The target is NAD(+) diphosphatase from Actinomycetes.

Target sequence: MTDFGLVRTPTFAGAALVRDEPQRQDPDRQKEGWATARVIVVDDEGRAPVVWPDPPPTAEAPAGPWLWTRVGAELAGAPPADALLLGEVDGIAHWAVRGERERAAVGDDPAVRWSNLAVVGAELGPHDSALLAAAVALLGWHERARFCARDGSPTRLINAGWARVCEAESHEEYPRTDPAVIVLVHDGADRMLLGRHRNWPAGRFSVLAGFVEAGESLEACVAREIAEEVGIDVTDIRYLGSQAWPFPRSLMIGYHAVADPEQPLRLDETEICEAMWLTRDDLRTALARGDWRASPGAAGSTGGSTASTGSSGLSGRGEALGEAVPVRLPGPISIARNMIDSWVAAG

Starting minibinder sequence: MTDKEDLQALLNDEKFAARFEKLSGGISPREVERRLRARGLSDKMIYLALMEGFEILEIVSYMSPAARRDFMNQFIELYVSRAKRYGNN

Backbone model:
Amino acid sequence: MTDFGLVRTPTFAGAALVRDEPQRQDPDRQKEGWATARVIVVDDEGRAPVVWPDPPPTAEAPAGPWLWTRVGAELAGAPPADALLLGEVDGIAHWAVRGERERAAVGDDPAVRWSNLAVVGAELGPHDSALLAAAVALLGWHERARFCARDGSPTRLINAGWARVCEAESHEEYPRTDPAVIVLVHDGADRMLLGRHRNWPAGRFSVLAGFVEAGESLEACVAREIAEEVGIDVTDIRYLGSQAWPFPRSLMIGYHAVADPEQPLRLDETEICEAMWLTRDDLRTALARGDWRASPGAAGSTGGSTASTGSSGLSGRGEALGEAVPVRLPGPISIARNMIDSWVAAG
Amino acid sequence: MTDKEDLQALLNDEKFAARFEKLSGGISPREVERRLRARGLSDKMIYLALMEGFEILEIVSYMSPAARRDFMNQFIELYVSRAKRYGNN
């Protein structure tokens, strides 16, 4: 039994954003902090203006990219009715508004590009990526909550964006997130399980994930999802960490769990078309091949190690794997990559 | 398998190409290859761009086709920047 922790903070969790409920209910305090506030403008497609510096050949380039924000006083005399209070960073209020180029006051600077969080989230510093994730999540919720779920009447924004209230019966609704578990299954030794979703190209693998059902606990969801998708039983279900995933509104909750690798895999082929056990060495090879900084000669010179598929690595379709296809792991923005890196590092 | 073989296997995968084009709002993997190769990127960088691009296109699949096309344009420029900064292996 090998317990381990994440080697780094999950993407989007790195801001020192102070979330203060009293501030949300205090218009006078909001007005007082507005003049020096920073405002994030997000368009209807979830893109924000991001500064992408191009390093000069003869001088130090600025660190970047970074999020373009507007000072509150330059945007309006007080918080607009549609503005959402994200919180405070170092005593400075941070807000989000829906808008375009004009509201952002971006001008014609070619270094500024309207960028989606999914593209820039791993490129931004931890502060900016967390701020933008919060903005995208909250703005997205308001877009989907314009009518009361109980009576169908229009709603209005209250509490600086942290609730909506319906016009007919004063029902309040609060921002939602949809929990999903994401699970690293390992054998308590040197092998972990990867799966390929039926819609993924050959060679793309990740850890297993699924939404928590109504009335279900997180740990019960872990056991159920693994049993449904790959037909095995897990024990020692342990929390690793979580990641906001506003694409459009998930909360990814990371676990690791132990399974006997001799259990036969039985795939739910409506979701998973391939699954296999891999060693840490197999994963180090896959990580090296997928790193655009890494030398391909170094990966090849550690030998032609193929992923270890053993008897449990055959696809649930009963099809023997052909010639080895390179294993490609999730990109760096995802907690899945962090979980895999962390398990590899622990051995 | 060489980087060239990996790339050609991916480009010749008709199921991948059809799904990629649907997710990207009309940009085929061969169009991405053509644009990145014109910018001097290696077979390895083009392969990685397609694989990572597919992953991110799934993340943003809830967006409009026009927004997903814009994502691909941004993503192509990201890989060009990576090649300039870190070399083109």

All structures and outcomes here are computed predictions, untested by experiment.

## Design 1: L48→I

Binder L48, in helix 4, rests against target G290 and W292. Should we expect L48→I to boost binding?

Result: No, expect no change. Isoleucine, similarly sized and nonpolar, keeps both contacts. The starting sequence remains the parent, the best design so far.

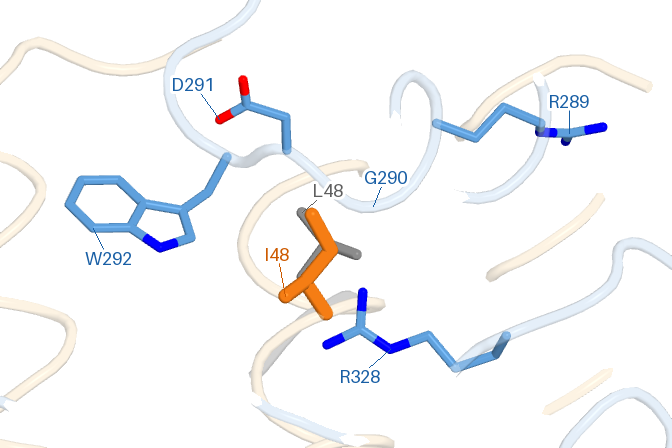
L48→I near target G290 and W292, with the old side chain gray, the new one orange and target residues blue. Here and below, any dashes link polar atoms that lie close in one sampled model; a bond that most other predictions lack is treated as absent in the text.

## Design 2: R85→F

Binder R85, in helix 5, only grazes target P55. What does R85→F mean for binding?

Result: Predicted binding is unaltered. The ring lies against target P56, while binder N89 loses target P296, so the changes may cancel.

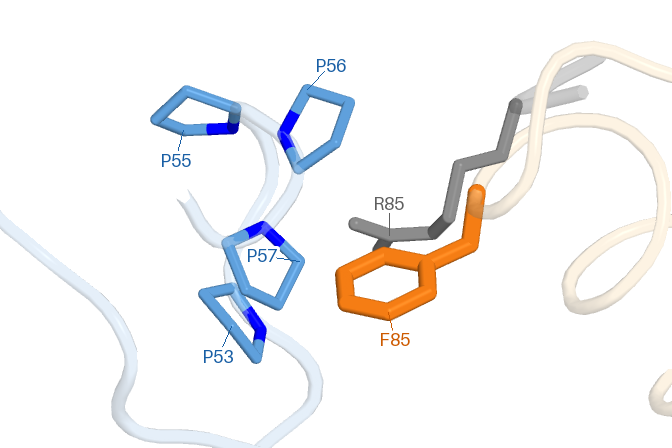
R85→F near target P55 and P56, with the old binder laid onto the new pose.

## Design 3: L48→H

L48→H puts a polar ring where the binder's leucine meets target G290 and W292. Is it worth making?

Result: Not for binding; no change is expected. Histidine keeps both contacts and hydrogen-bonds to target R328, though some contacts disappear elsewhere. The position appears tolerant.

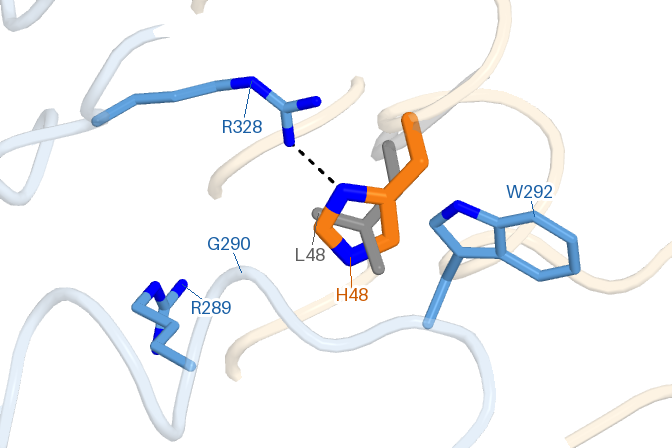
L48→H beside target G290, W292 and R328.

## Design 4: F16→Y and F54→L

Binder F16, in helix 2, touches target P201, and F54, in helix 4, touches target W200 and P201. Do F16→Y and F54→L together raise binding?

Result: They don't; predicted binding is flat. L54 loses W200, but both new residues still reach P201, which may be enough.

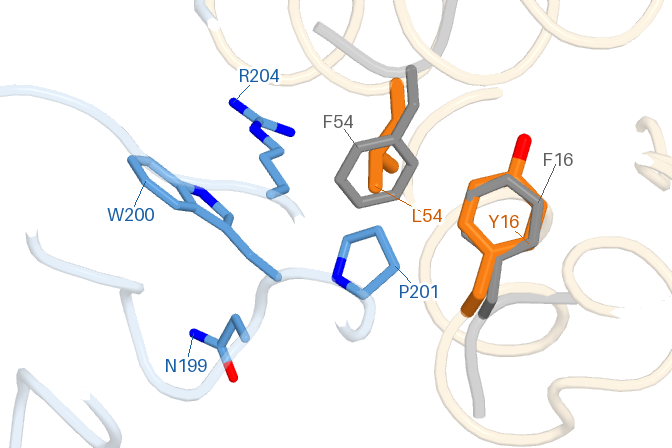
F16→Y and F54→L around target W200 and P201.

## Design 5: R19→Q

Binder R19, in helix 2, lies against target N199. Is complex formation favoured or disfavoured by R19→Q?

Result: Neither; formation is predicted to be unaffected. The shorter glutamine hardly reaches N199, suggesting that this contact contributes little.

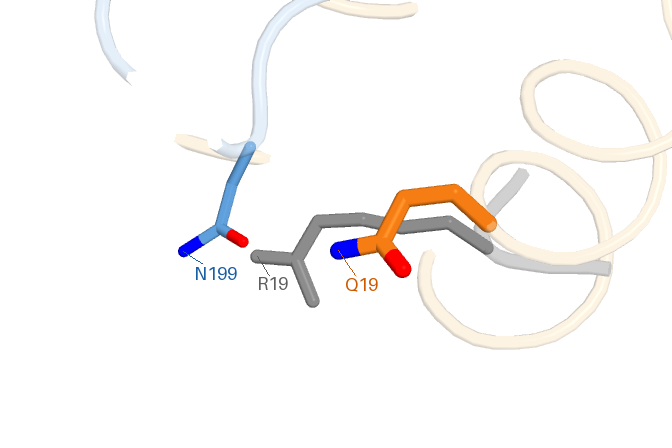
R19→Q next to target N199.

## Design 6: D6→L

Binder D6, in helix 1, forms a salt bridge with target R289 and touches target P326. We need a binder at least as good as the parent. Does D6→L clear that bar?

Result: Yes, and it is predicted to surpass it. Leucine gives up the salt bridge and stays against P326. A nonpolar side chain probably suits the proline ring better than a carboxylate, which is costly to shield from water. This design becomes the parent.

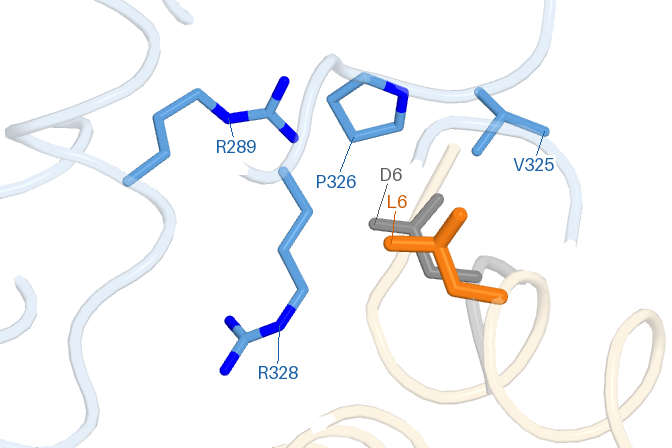
D6→L near target R289 and P326.

## Design 7: M51→I

Binder M51, in helix 4, contacts target P201 and R328. Should we expect stronger binding from M51→I?

Result: No, no change is expected. Isoleucine keeps R328 but loses P201, and the salt bridge to target R204 passes from binder E58 to E55. The neighbourhood seems able to adjust.

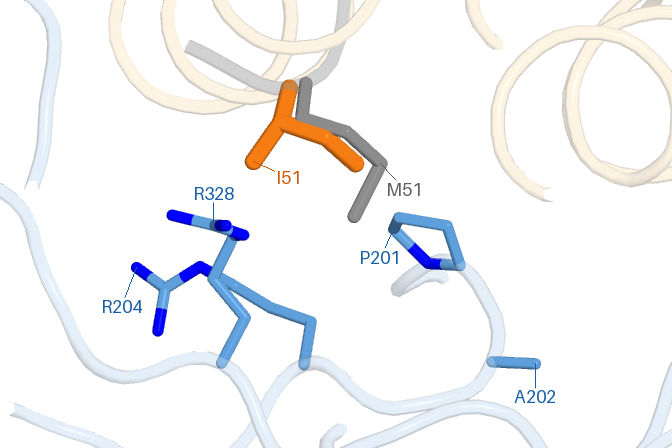
M51→I with target P201, R204 and R328.

## Design 8: F75→V

Binder F75, in helix 5, has no consistent contact with the target. What is the binding consequence of F75→V?

Result: Modelled binding is unaltered. V75 and binder I56 now touch target V119, with no evident benefit, and the parent keeps F75.

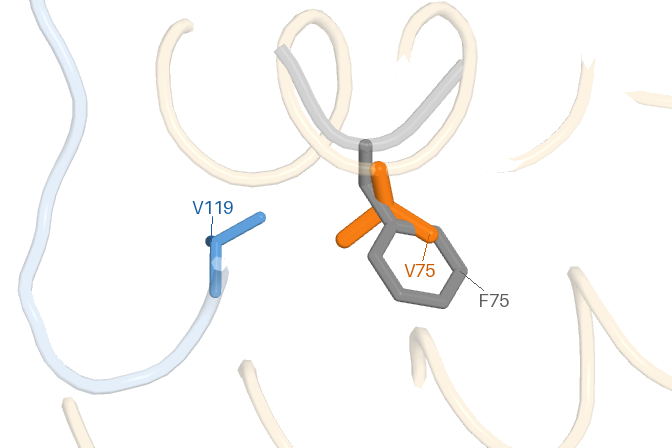
F75→V beside target V119.

## Design 9: Y47→S and M51→I

In binder helix 4, Y47 just brushes target V325, while M51 meets target P201 and R328. Is combining Y47→S with M51→I worthwhile?

Result: Probably not; binding is predicted to fall. S47 only skims R328, and I51 again keeps R328 without P201. Since M51→I alone is neutral, suspicion falls on Y47→S, by itself or in combination. Tyrosine's faint contact does not explain the decline.

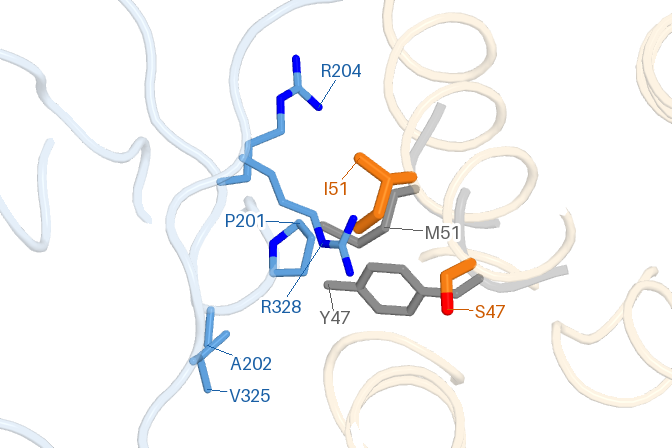
Y47→S and M51→I near target P201, V325 and R328.

## Design 10: L6→I and I59→V

Binder L6 sits on target P326, and I59, in helix 4, on target W245 and F247. Do L6→I and I59→V raise binding?

Result: They don't; computed binding stays level. Both residues keep their partners, so these nonpolar patches apparently accept small changes in shape.

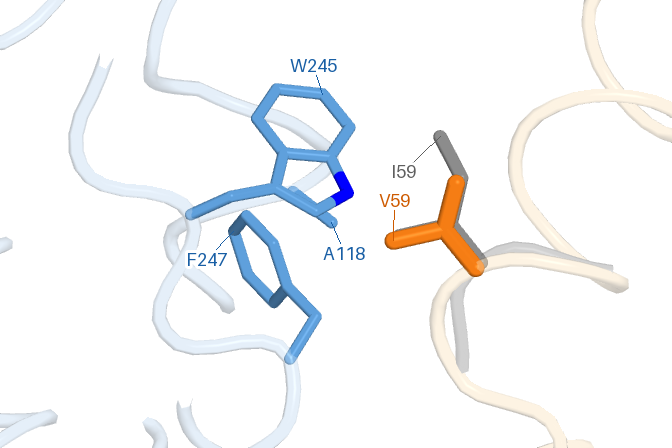
I59→V against target W245 and F247.

## Design 11: M51→F and E55→K

Binder M51 touches target P201 and R328. One turn along, E55 lies against target R204 and P330 and hydrogen-bonds to the backbone of target G331. Do M51→F and E55→K favour or disfavour the complex?

Result: The prediction is that they disfavour it. F51 keeps its partners and adds R204. K55 loses P330 and G331, bonds to the backbone of target L329 and remains beside R204. Placing a positive charge by that arginine is a plausible cause, but neither substitution is tested alone.

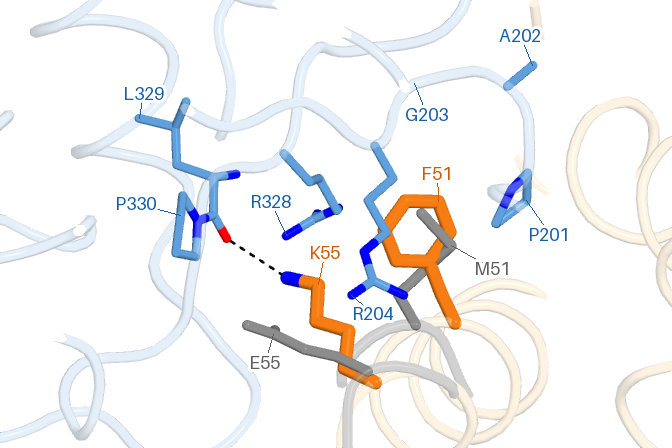
M51→F and E55→K among target P201, R204, R328 and L329.

## Design 12: F71→V

Binder F71, in helix 5, covers target N116, A118 and V119. Is the F71→V variant at least as good as the parent?

Result: Yes, and its predicted binding is better. Valine retains only N116, while binder K44 gains a hydrogen bond to the backbone of target D291. The contacts do not readily explain the gain, though the ring may crowd this spot. This design becomes the parent, carrying L6 and V71.

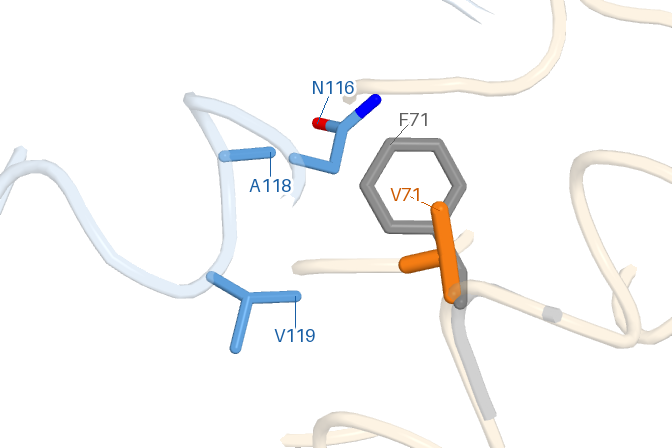
F71→V beside target N116, A118 and V119.

## Design 13: Q74→E and F75→L

In binder helix 5, Q74 touches target S115 and V119 and hydrogen-bonds to the backbone of target N116, while F75 grazes V119. Should we expect a boost from Q74→E with F75→L?

Result: No, expect the same binding. E74 preserves glutamine's contacts and L75 settles against V119, while binder R19 loses target N199. Glutamate's similar shape probably lets it stand in.

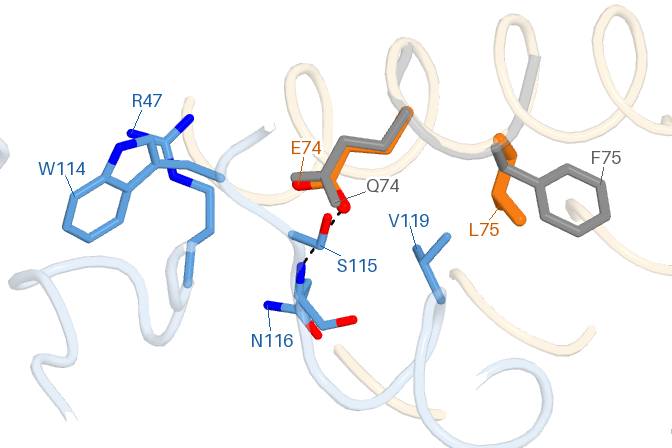
Q74→E and F75→L near target S115, N116 and V119.

## Design 14: Y86→E

Binder Y86, in helix 5, leans on target W292 and R293. How does Y86→E affect binding?

Result: Predicted binding is unaltered. Glutamate still touches W292 and forms a salt bridge with R293. Binder Y79 and A83 take up contact with W292 as L48 loses it, perhaps compensating for the missing ring.

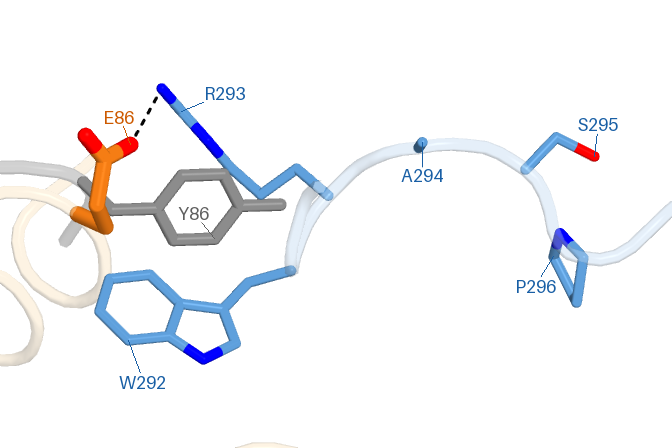
Y86→E next to target W292 and R293.

## Design 15: V71→R

Binder V71 touches target N116. Is V71→R worth making?

Result: Probably not; a fall in binding is predicted. Arginine keeps N116, reaches target E45 and V119, and hydrogen-bonds to the E45 backbone, but its positive charge lies close to target R47. Repulsion may contribute. So may bulk, since phenylalanine also does worse than valine here.

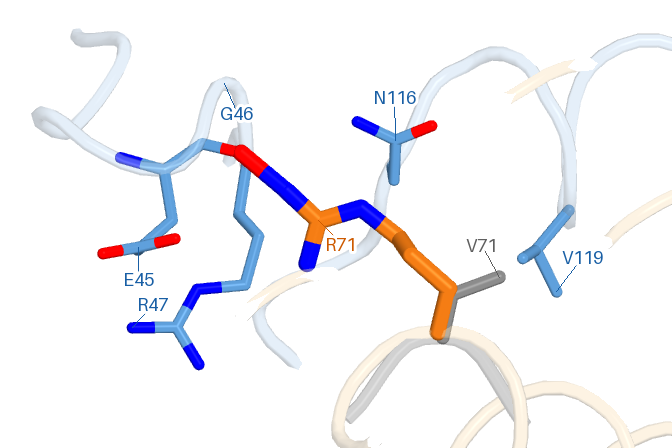
V71→R among target E45, R47, N116 and V119.

## Design 16: F16→L

Binder F16 rests on target P201. Does F16→L raise binding?

Result: It doesn't; modelled binding is flat. Leucine holds the P201 contact, although binder F54 loses target W200. An aromatic ring seems unnecessary at position 16.

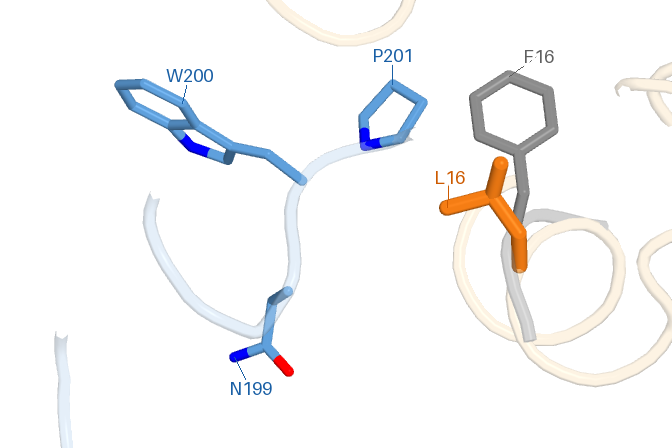
F16→L near target W200 and P201.

## Design 17: F75→V and S81→Y

In binder helix 5, F75 lightly brushes target V119, and S81 makes no lasting target contact. Is complex formation favoured or disfavoured by F75→V with S81→Y?

Result: Favoured, according to the prediction. Y81 lies against target W52 and P56, and binder R85 gains a hydrogen bond to the backbone of target P57. V75 still hardly meets V119. Tyrosine is the likelier contributor, since aromatic rings pair well with tryptophan and proline, and F75→V is neutral on an earlier parent. However, S81→Y is not tested alone. Both substitutions are kept.

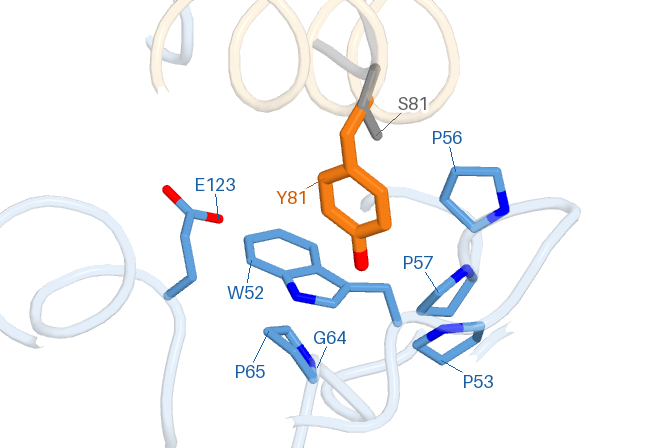
S81→Y beside target W52, P56 and P57.

## What the target wants

Design 17 is the best overall. It carries D6→L, F71→V, F75→V and S81→Y, and is predicted to bind far better than the starting sequence.

Final sequence: MTDKELLQALLNDEKFAARFEKLSGGISPREVERRLRARGLSDKMIYLALMEGFEILEIVSYMSPAARRDVMNQVIELYVYRAKRYGNN

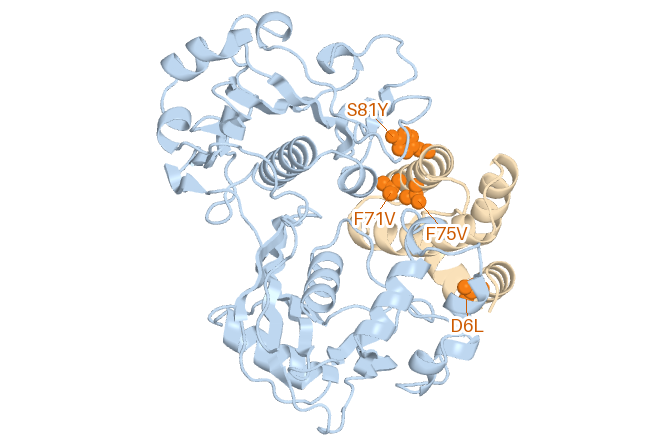
The final complex, with the target pale blue, the binder pale orange and side chains that differ from the start as orange spheres.

Binder helices 4 and 5 carry most of the modelled interface. Nonpolar side chains at 45 and 48 meet target W292, those at 51 and 54 meet target P201, and 59 meets target W245 and F247. Binder E58, D70 and R82 form salt bridges with target R204, R47 and E123, respectively, though no substitution tests these three.

The predictions favour leucine or isoleucine at binder position 6, against target P326, and a small nonpolar residue such as valine at 71, beside target N116. They probably also favour an aromatic ring at 81, against target W52 and P56. Positions 16, 19, 48, 75, 85 and 86 tolerate the replacements tried.

They argue against bulk at 71, including arginine near target R47. Less certainly, because the evidence comes from paired substitutions, they favour keeping tyrosine over serine at 47 and glutamate over lysine at 55, beside target R204.